The target was a DUF1801 domain-containing protein from Micrococcales: MTLHLPPEIAERIETVTHAGRRADALTLIEMLREITGVEPTLWKGIIGFGEYHYRYASGHSGTAPAAGFAPRAGASVIYLPDGIDTYAAELAGLGPHKTGVGCLYIARLDRTNLSVLEDILARSFAAVTAGTFTQRARESSGTSGRPPLDPPAPPAR

The starting binder was this nanobody, numbered sequentially along its chain: EVQLVESGGGLVQAGGSLRLSCAASGFNVYRYIMGWYRQAPGKQRVVVASIRRRGRLTYANSVKGRFTISRDNAKNTVYLQMNSLKPEDTAVYYCARLDTEGSKLTLSWGQGTQVTVSS

Here is the predicted structure of the unmutated complex.
Amino acid sequence: MTLHLPPEIAERIETVTHAGRRADALTLIEMLREITGVEPTLWKGIIGFGEYHYRYASGHSGTAPAAGFAPRAGASVIYLPDGIDTYAAELAGLGPHKTGVGCLYIARLDRTNLSVLEDILARSFAAVTAGTFTQRARESSGTSGRPPLDPPAPPAR
Amino acid sequence: EVQLVESGGGLVQAGGSLRLSCAASGFNVYRYIMGWYRQAPGKQRVVVASIRRRGRLTYANSVKGRFTISRDNAKNTVYLQMNSLKPEDTAVYYCARLDTEGSKLTLSWGQGTQVTVSS
């Protein structure tokens, strides 16, 4: 399968100098294209797929990628906007990883059970899109009422 | 016009089975991500199962091994086979199509079909 990338995504991938991280990014793009049915867009360094609307209890609202990841120096950071706790059972079979509140850190996909990862991502995407109109806003104490530019991946407050 | 019509709901005793059908018109089911969602009284609507365009299946953990989503492209219909039903499966079940045109993601819903599982 030939991988065609939007120009801004191609440019983002070119900033990834680590060969393994770059290969992993291409694998994640293909996986998320298949899961979501949309092309990636760039969200301040995050390679995102689709968008969801959020509203904080304070009334502040905005959009964030419904699924996505960021290639970082130490790992691919994979965002789970519905939270990591939902997937505790699946994570046991994933292979080496670390977790944050709403994100998953994977250093190497070649040591990852990709079927488990795909299942987690597909379930997260379905959950996030199901709640787009009814999801309660997550409050972000200490922000100026602006959504974080690095959304759905902030660590626990 | 996109239409989704669910059928096959009803009252069933725990341990029983039901098969839900979602007849679609105005689009081809194989070109979209299709899913079954449910809403229990006073709860949010949650995903139960989905089938992606390439045929990959995804299930909520609470139904895995008991429910099977499938589609029949010739009949333009999506099914949910529900086995080993439990009272906690009681809900209105909705068929949904994920609309992915542009970057905004929306779900088109059917009217829903009631499933009631008695103990």

All structures and binding effects described here were predicted by computation, and none was measured.

The first mutant carried R52K in CDR2, where Arg52 lay against the target's helical Glu34 and Ile35 and formed salt bridges with Glu34 and Glu118. After this edit, the binder showed a predicted loss in affinity relative to the start, which remained the reference. Lys52 could not be placed reliably, so no contacts explained the loss, but keeping the positive charge was apparently not enough.

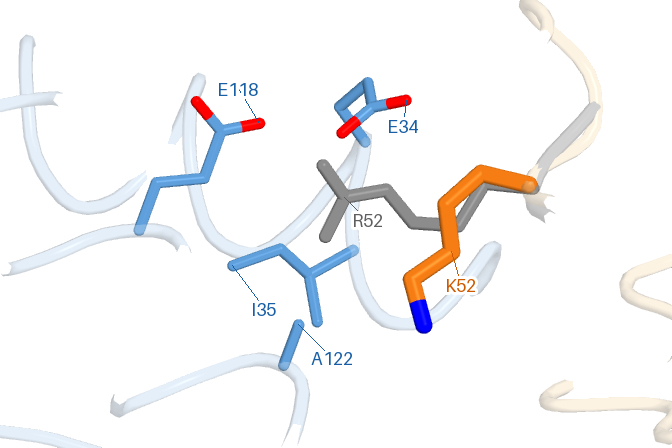
R52K overlaid on the reference pose, with the old side chain gray, the new one orange, and target Glu34, Ile35, Glu118 and Ala122 blue. Dashes in these pictures mark polar contacts in a single prediction; the text follows the consensus of the predictions, so the two can differ.

S103Q changed a CDR3 serine that made a backbone-to-backbone hydrogen bond with target Glu51. With glutamine there, predicted affinity rose sharply, and this mutant became the reference. Gln103 kept that bond, added hydrogen bonds to the backbone of target Glu39 and Gly50, and rested against Thr41 and Gly50, while binder Leu98 picked up target Thr129. The amide probably reached backbone groups that were too distant for serine.

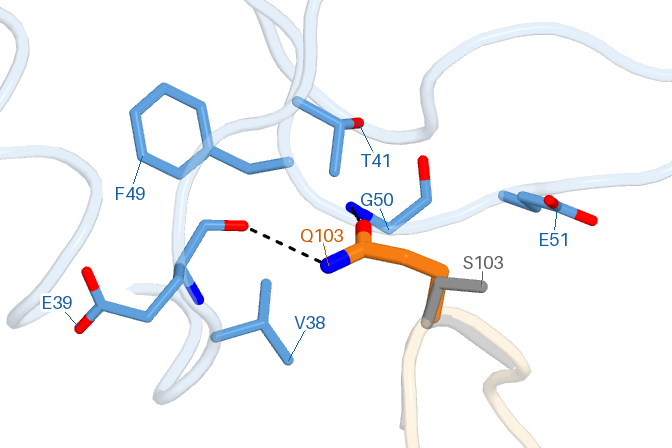
S103Q beside target Glu39, Thr41, Gly50 and Glu51.

T100L replaced a CDR3 threonine that leaned on Val38 in a target loop. This mutant lost much of its modelled affinity and was set aside. No dependable binding pose emerged, so crowding by the larger leucine was only a guess at the cause.

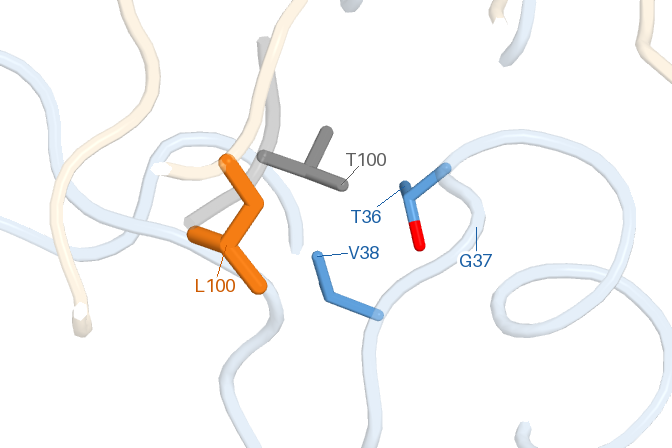
T100L overlaid on the reference pose, with target Thr36, Gly37 and Val38.

Y30S removed a CDR1 aromatic ring that had no lasting contact with the target. The edit was predicted to improve binding and joined S103Q in the reference. Ser30 had no lasting contact either, and binder Arg56 stopped touching target Glu34, so the contacts did not account for the gain.

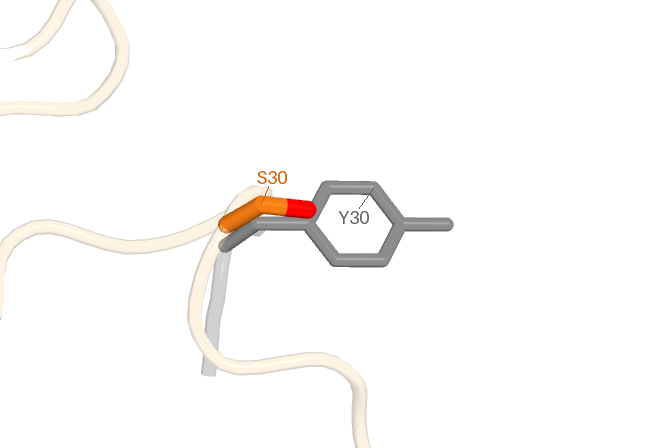
Y30S, with no target residue close enough to draw.

T100I returned to the threonine beside target Val38, keeping its β-branch but dropping its hydroxyl. After the edit, the binder showed a large computed loss in affinity, and Thr100 stayed. As with leucine, the pose was uncertain, and together the results suggested that this site tolerated larger, wholly nonpolar side chains poorly.

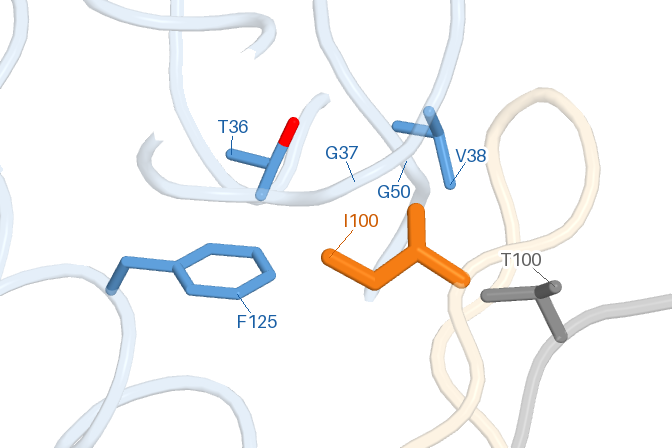
T100I overlaid on the reference pose, near target Thr36, Val38 and Phe125.

R52F put an aromatic ring in place of the arginine that touched target Ile35 and paired with Glu34 and Glu118. Modelled affinity rose, and the edit was carried into the reference. Phe52 gave up the salt bridges and settled against target Ile35 and Ala122, probably covering a nonpolar patch between the acidic residues. Around it, binder Ile33 shifted from target Thr36 to Phe125, and binder Val47 from target Ala126 to Ala127. Binder Arg53 gained a hydrogen bond to the target's Glu34 backbone, while binder Asn61 lost its bond to target Glu90.

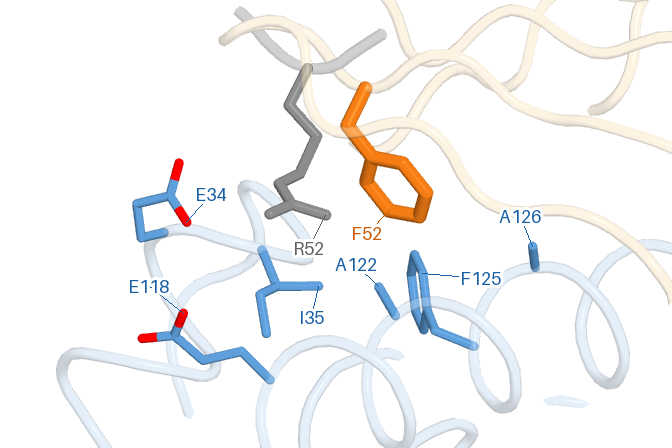
R52F among target Glu34, Ile35, Glu118 and Ala122.

N28T altered a CDR1 asparagine with no persistent partner on the target. The mutant kept about the same predicted affinity and was not adopted. Thr28 found no partner either, as one might expect away from the interface.

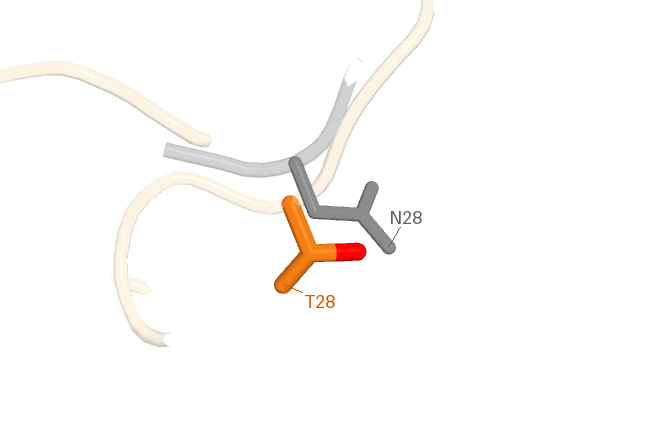
N28T, with no target residue within drawing range.

I33V shortened the CDR1 isoleucine that now sat against target Phe125. It made little difference to computed binding, and the reference stood. Val33 only grazed target Ile35. Binder Gln103 gained packing against target Gly50, while binder Thr100 lost contacts it had in the reference, a hydrogen bond to the target's Thr36 backbone and packing against Phe125. These changes may have been minor or may have offset one another.

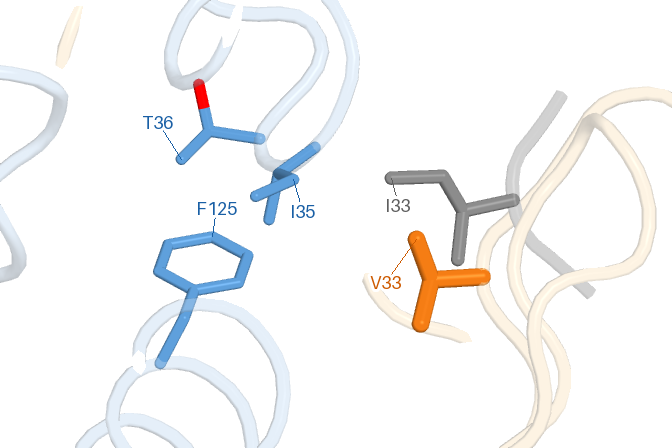
I33V near target Ile35, Thr36 and Phe125.

L105I moved the branch point of a CDR3 leucine nestled against target Gly50, Phe125 and Thr129. Afterwards the binder was roughly level with the reference in predicted affinity, so Leu105 was retained. Ile105 met the same target residues, suggesting that either aliphatic shape fitted. Binder Thr100 again let go of target Thr36 and Phe125 without evident cost.

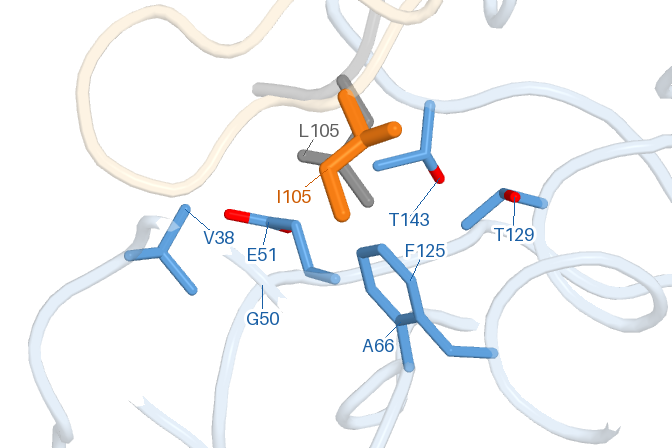
L105I against target Gly50, Phe125 and Thr129.

L105R brought a long, charged side chain into that leucine's place beside target Gly50, Phe125 and Thr129. Predicted affinity fell steeply, and the edit was dropped. Arg105 still touched Gly50 and Phe125 and reached target Val38, but it lost Thr129. The likely penalty was partial burial of a guanidinium group with no salt bridge to compensate.

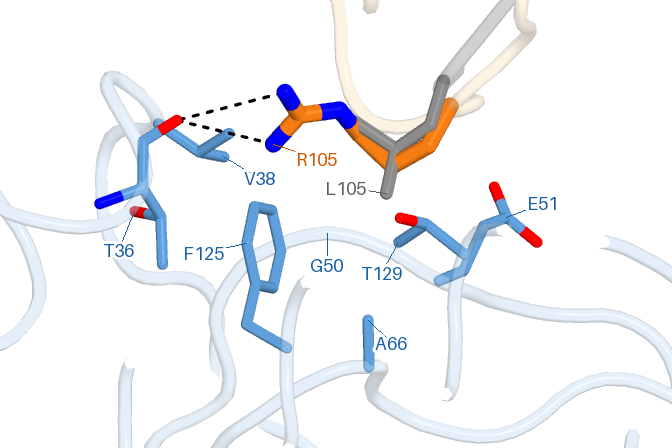
L105R with target Val38, Gly50, Phe125 and Thr129.

I33M exchanged the isoleucine on target Phe125 for a longer, unbranched residue. This mutant lost affinity in the prediction and was not kept. Met33 touched both Phe125 and target Ala126, but binder Arg53 lost its hydrogen bond to the target's Glu34 backbone. Since the smaller valine had been tolerated, the added length may have nudged neighbouring CDR2.

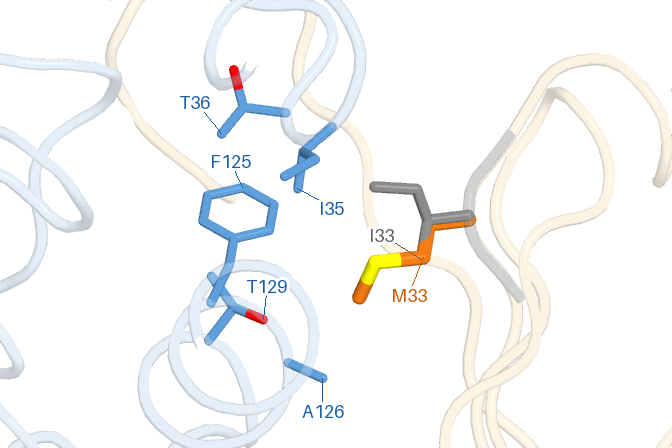
I33M beside target Ile35, Phe125 and Ala126.

R56L neutralized a CDR2 arginine that lay along target Glu118 and made salt bridges with Glu118 and Asp119. Binding was predicted to be essentially unchanged, and the reference kept Arg56. Leu56 still lay against Glu118, and contacts appeared elsewhere, including a hydrogen bond from binder Gln44 to target Thr134. The salt bridges seemed dispensable, at least with that packing preserved.

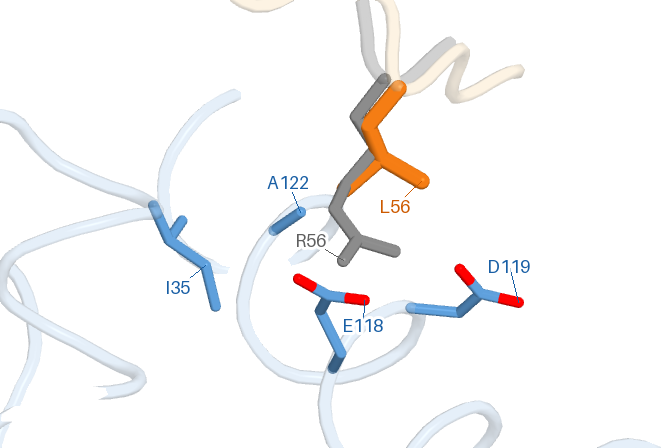
R56L next to target Glu118, Asp119 and Ala122.

R56N put a short polar residue in place of the same arginine, the partner of target Glu118 and Asp119. After this edit, modelled affinity was far below that of the reference, which stayed as it was. Asn56 hydrogen-bonded to Glu118 without packing against it, and binder Arg54 formed a salt bridge to that glutamate. Set beside leucine, this suggested that an aliphatic stretch mattered more here than a polar bond.

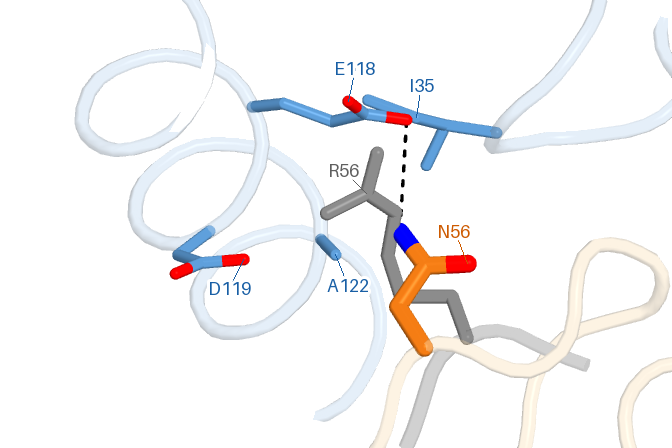
R56N next to target Ile35, Glu118 and Asp119.

L98Y enlarged a CDR3 leucine that rested on Phe125 and Thr129 of a target helix. With tyrosine in place, computed affinity dropped heavily, and Leu98 was kept. Tyr98 retained those partners, touched target Ala126, and hydrogen-bonded to the Ala126 backbone and to Thr129. However, binder Thr100 lost target Thr36 and Phe125, and binder Gln103 lost its bond to target Gly50. Similar losses were tolerated in other mutants, so the cost may have lain in accommodating the bulky, polar-tipped ring itself.

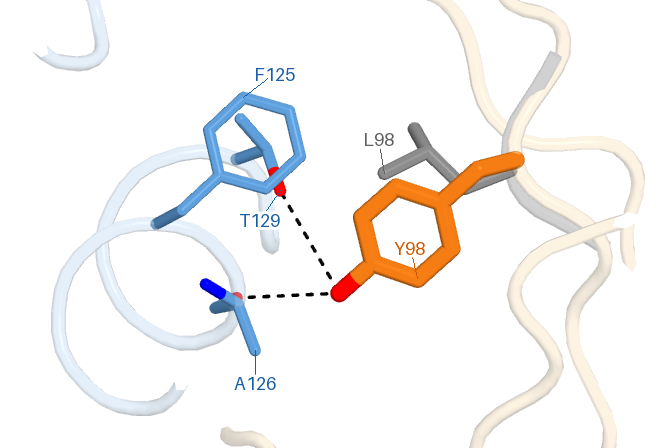
L98Y against target Phe125, Ala126 and Thr129.

Y59F took the hydroxyl off a CDR2 tyrosine whose backbone hydrogen-bonded to target Arg123. The mutant held its predicted affinity without displacing the reference. Phe59 made the same bond, presumably because a main-chain interaction had no need of the hydroxyl.

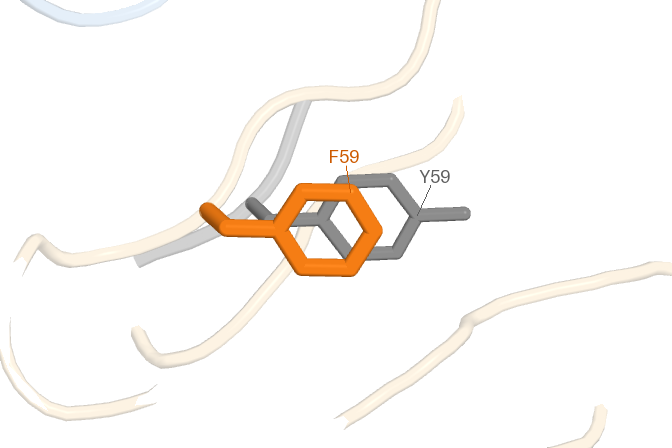
Y59F, with no target residue drawn nearby.

Q103N shortened the glutamine that touched target Thr41 and bonded to the backbone of Glu39, Gly50 and Glu51. The edit had no clear effect on modelled binding, so Gln103 remained. Asn103 lay against target Val38 and Glu39 and, of the hydrogen bonds, kept only that to Glu39. Both amides made this bond and serine had not, which made it a plausible source of their advantage.

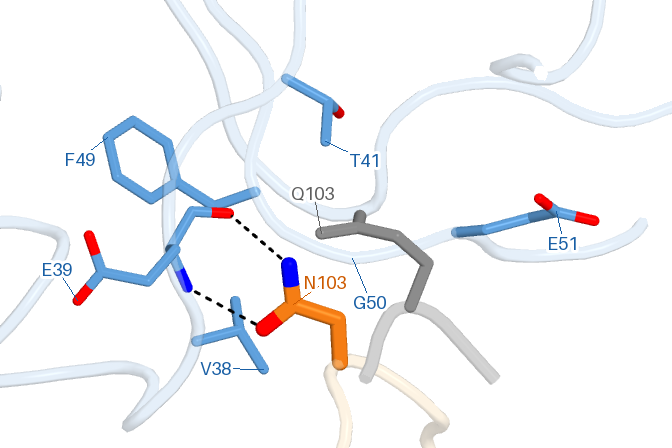
Q103N beside target Val38, Glu39, Thr41 and Gly50.

T100D introduced a carboxylate where threonine bonded to the target's Thr36 backbone and touched Val38 and Phe125. The binder then showed a large predicted loss in affinity, and the edit was discarded. Asp100 made no stable contact, and binder Arg53 lost its bond to the target's Glu34 backbone. A charged aspartate cannot donate a hydrogen bond as threonine does, and it probably suited the nonpolar neighbours poorly.

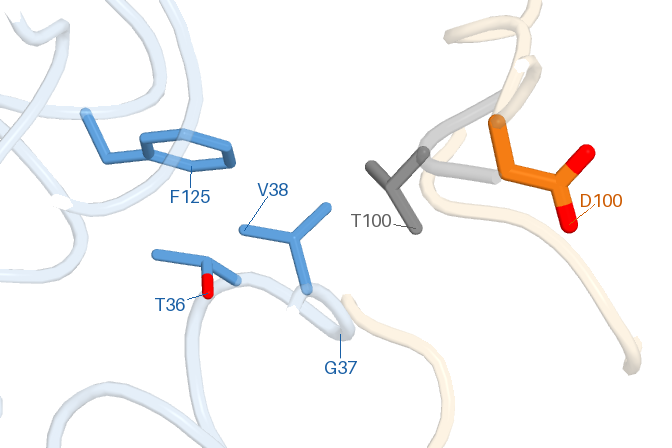
T100D near target Thr36, Gly37, Val38 and Phe125.

R54N replaced a CDR2 arginine that lay against target Glu34 and formed a salt bridge with it. Predicted affinity held, and the reference was unchanged. Asn54 merely brushed Glu34, which suggested that the ion pair had contributed little overall.

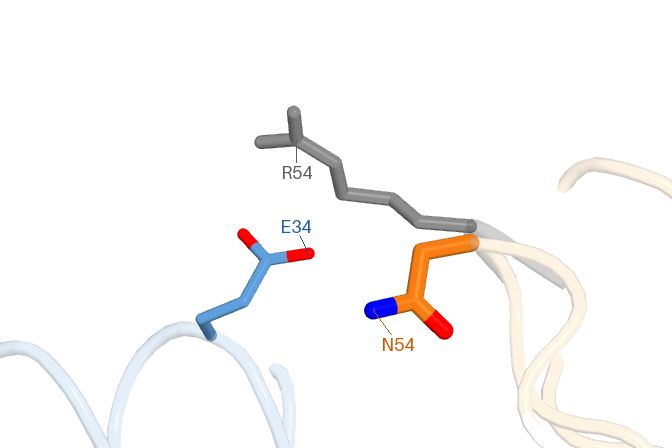
R54N beside target Glu34.

The best design overall combined Y30S, R52F and S103Q and was predicted to bind far better than the start: EVQLVESGGGLVQAGGSLRLSCAASGFNVSRYIMGWYRQAPGKQRVVVASIFRRGRLTYANSVKGRFTISRDNAKNTVYLQMNSLKPEDTAVYYCARLDTEGQKLTLSWGQGTQVTVSS

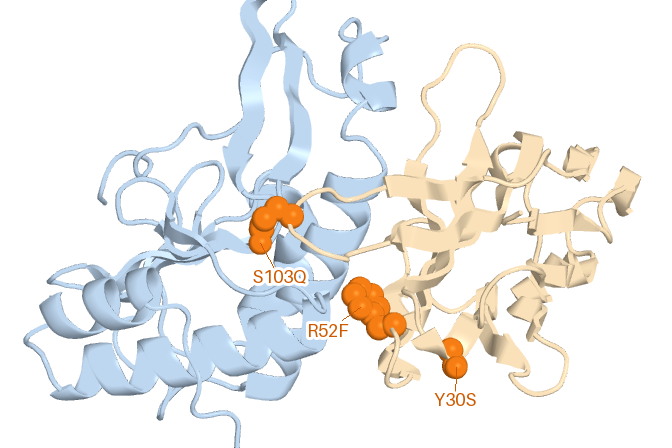
The whole final complex, with the target pale blue, the binder pale orange and the side chains that differ from the start as orange spheres.

Taken together, the predictions favored a binder that covered the target's Phe125 and Thr129 region with medium-sized aliphatic side chains: leucine at 98, leucine or isoleucine at 105, and isoleucine or valine nearby at 33. At binder position 100 they favored threonine, whose small size, hydroxyl and methyl seemed to suit target Thr36 and Val38, and at 103 an amide able to reach the target's Glu39 backbone. In CDR2 they preferred phenylalanine at 52, over target Ile35 and Ala122, and a side chain at 56 with enough aliphatic length to lie along target Glu118. Serine was preferred to tyrosine at binder position 30 for no visible reason.

Although the target offered several acidic residues, the salt bridges from binder positions 52, 54 and 56 could each be given up without predicted loss, given a suitable replacement. What the predictions disfavored in the binder was lysine at 52, asparagine at 56, extra length or bulk at 33 and 98, larger hydrophobes or an acid at 100, and arginine at 105. Fit appeared to matter more than added contacts, since Met33 and Tyr98 both touched more of the target and still lowered predicted affinity.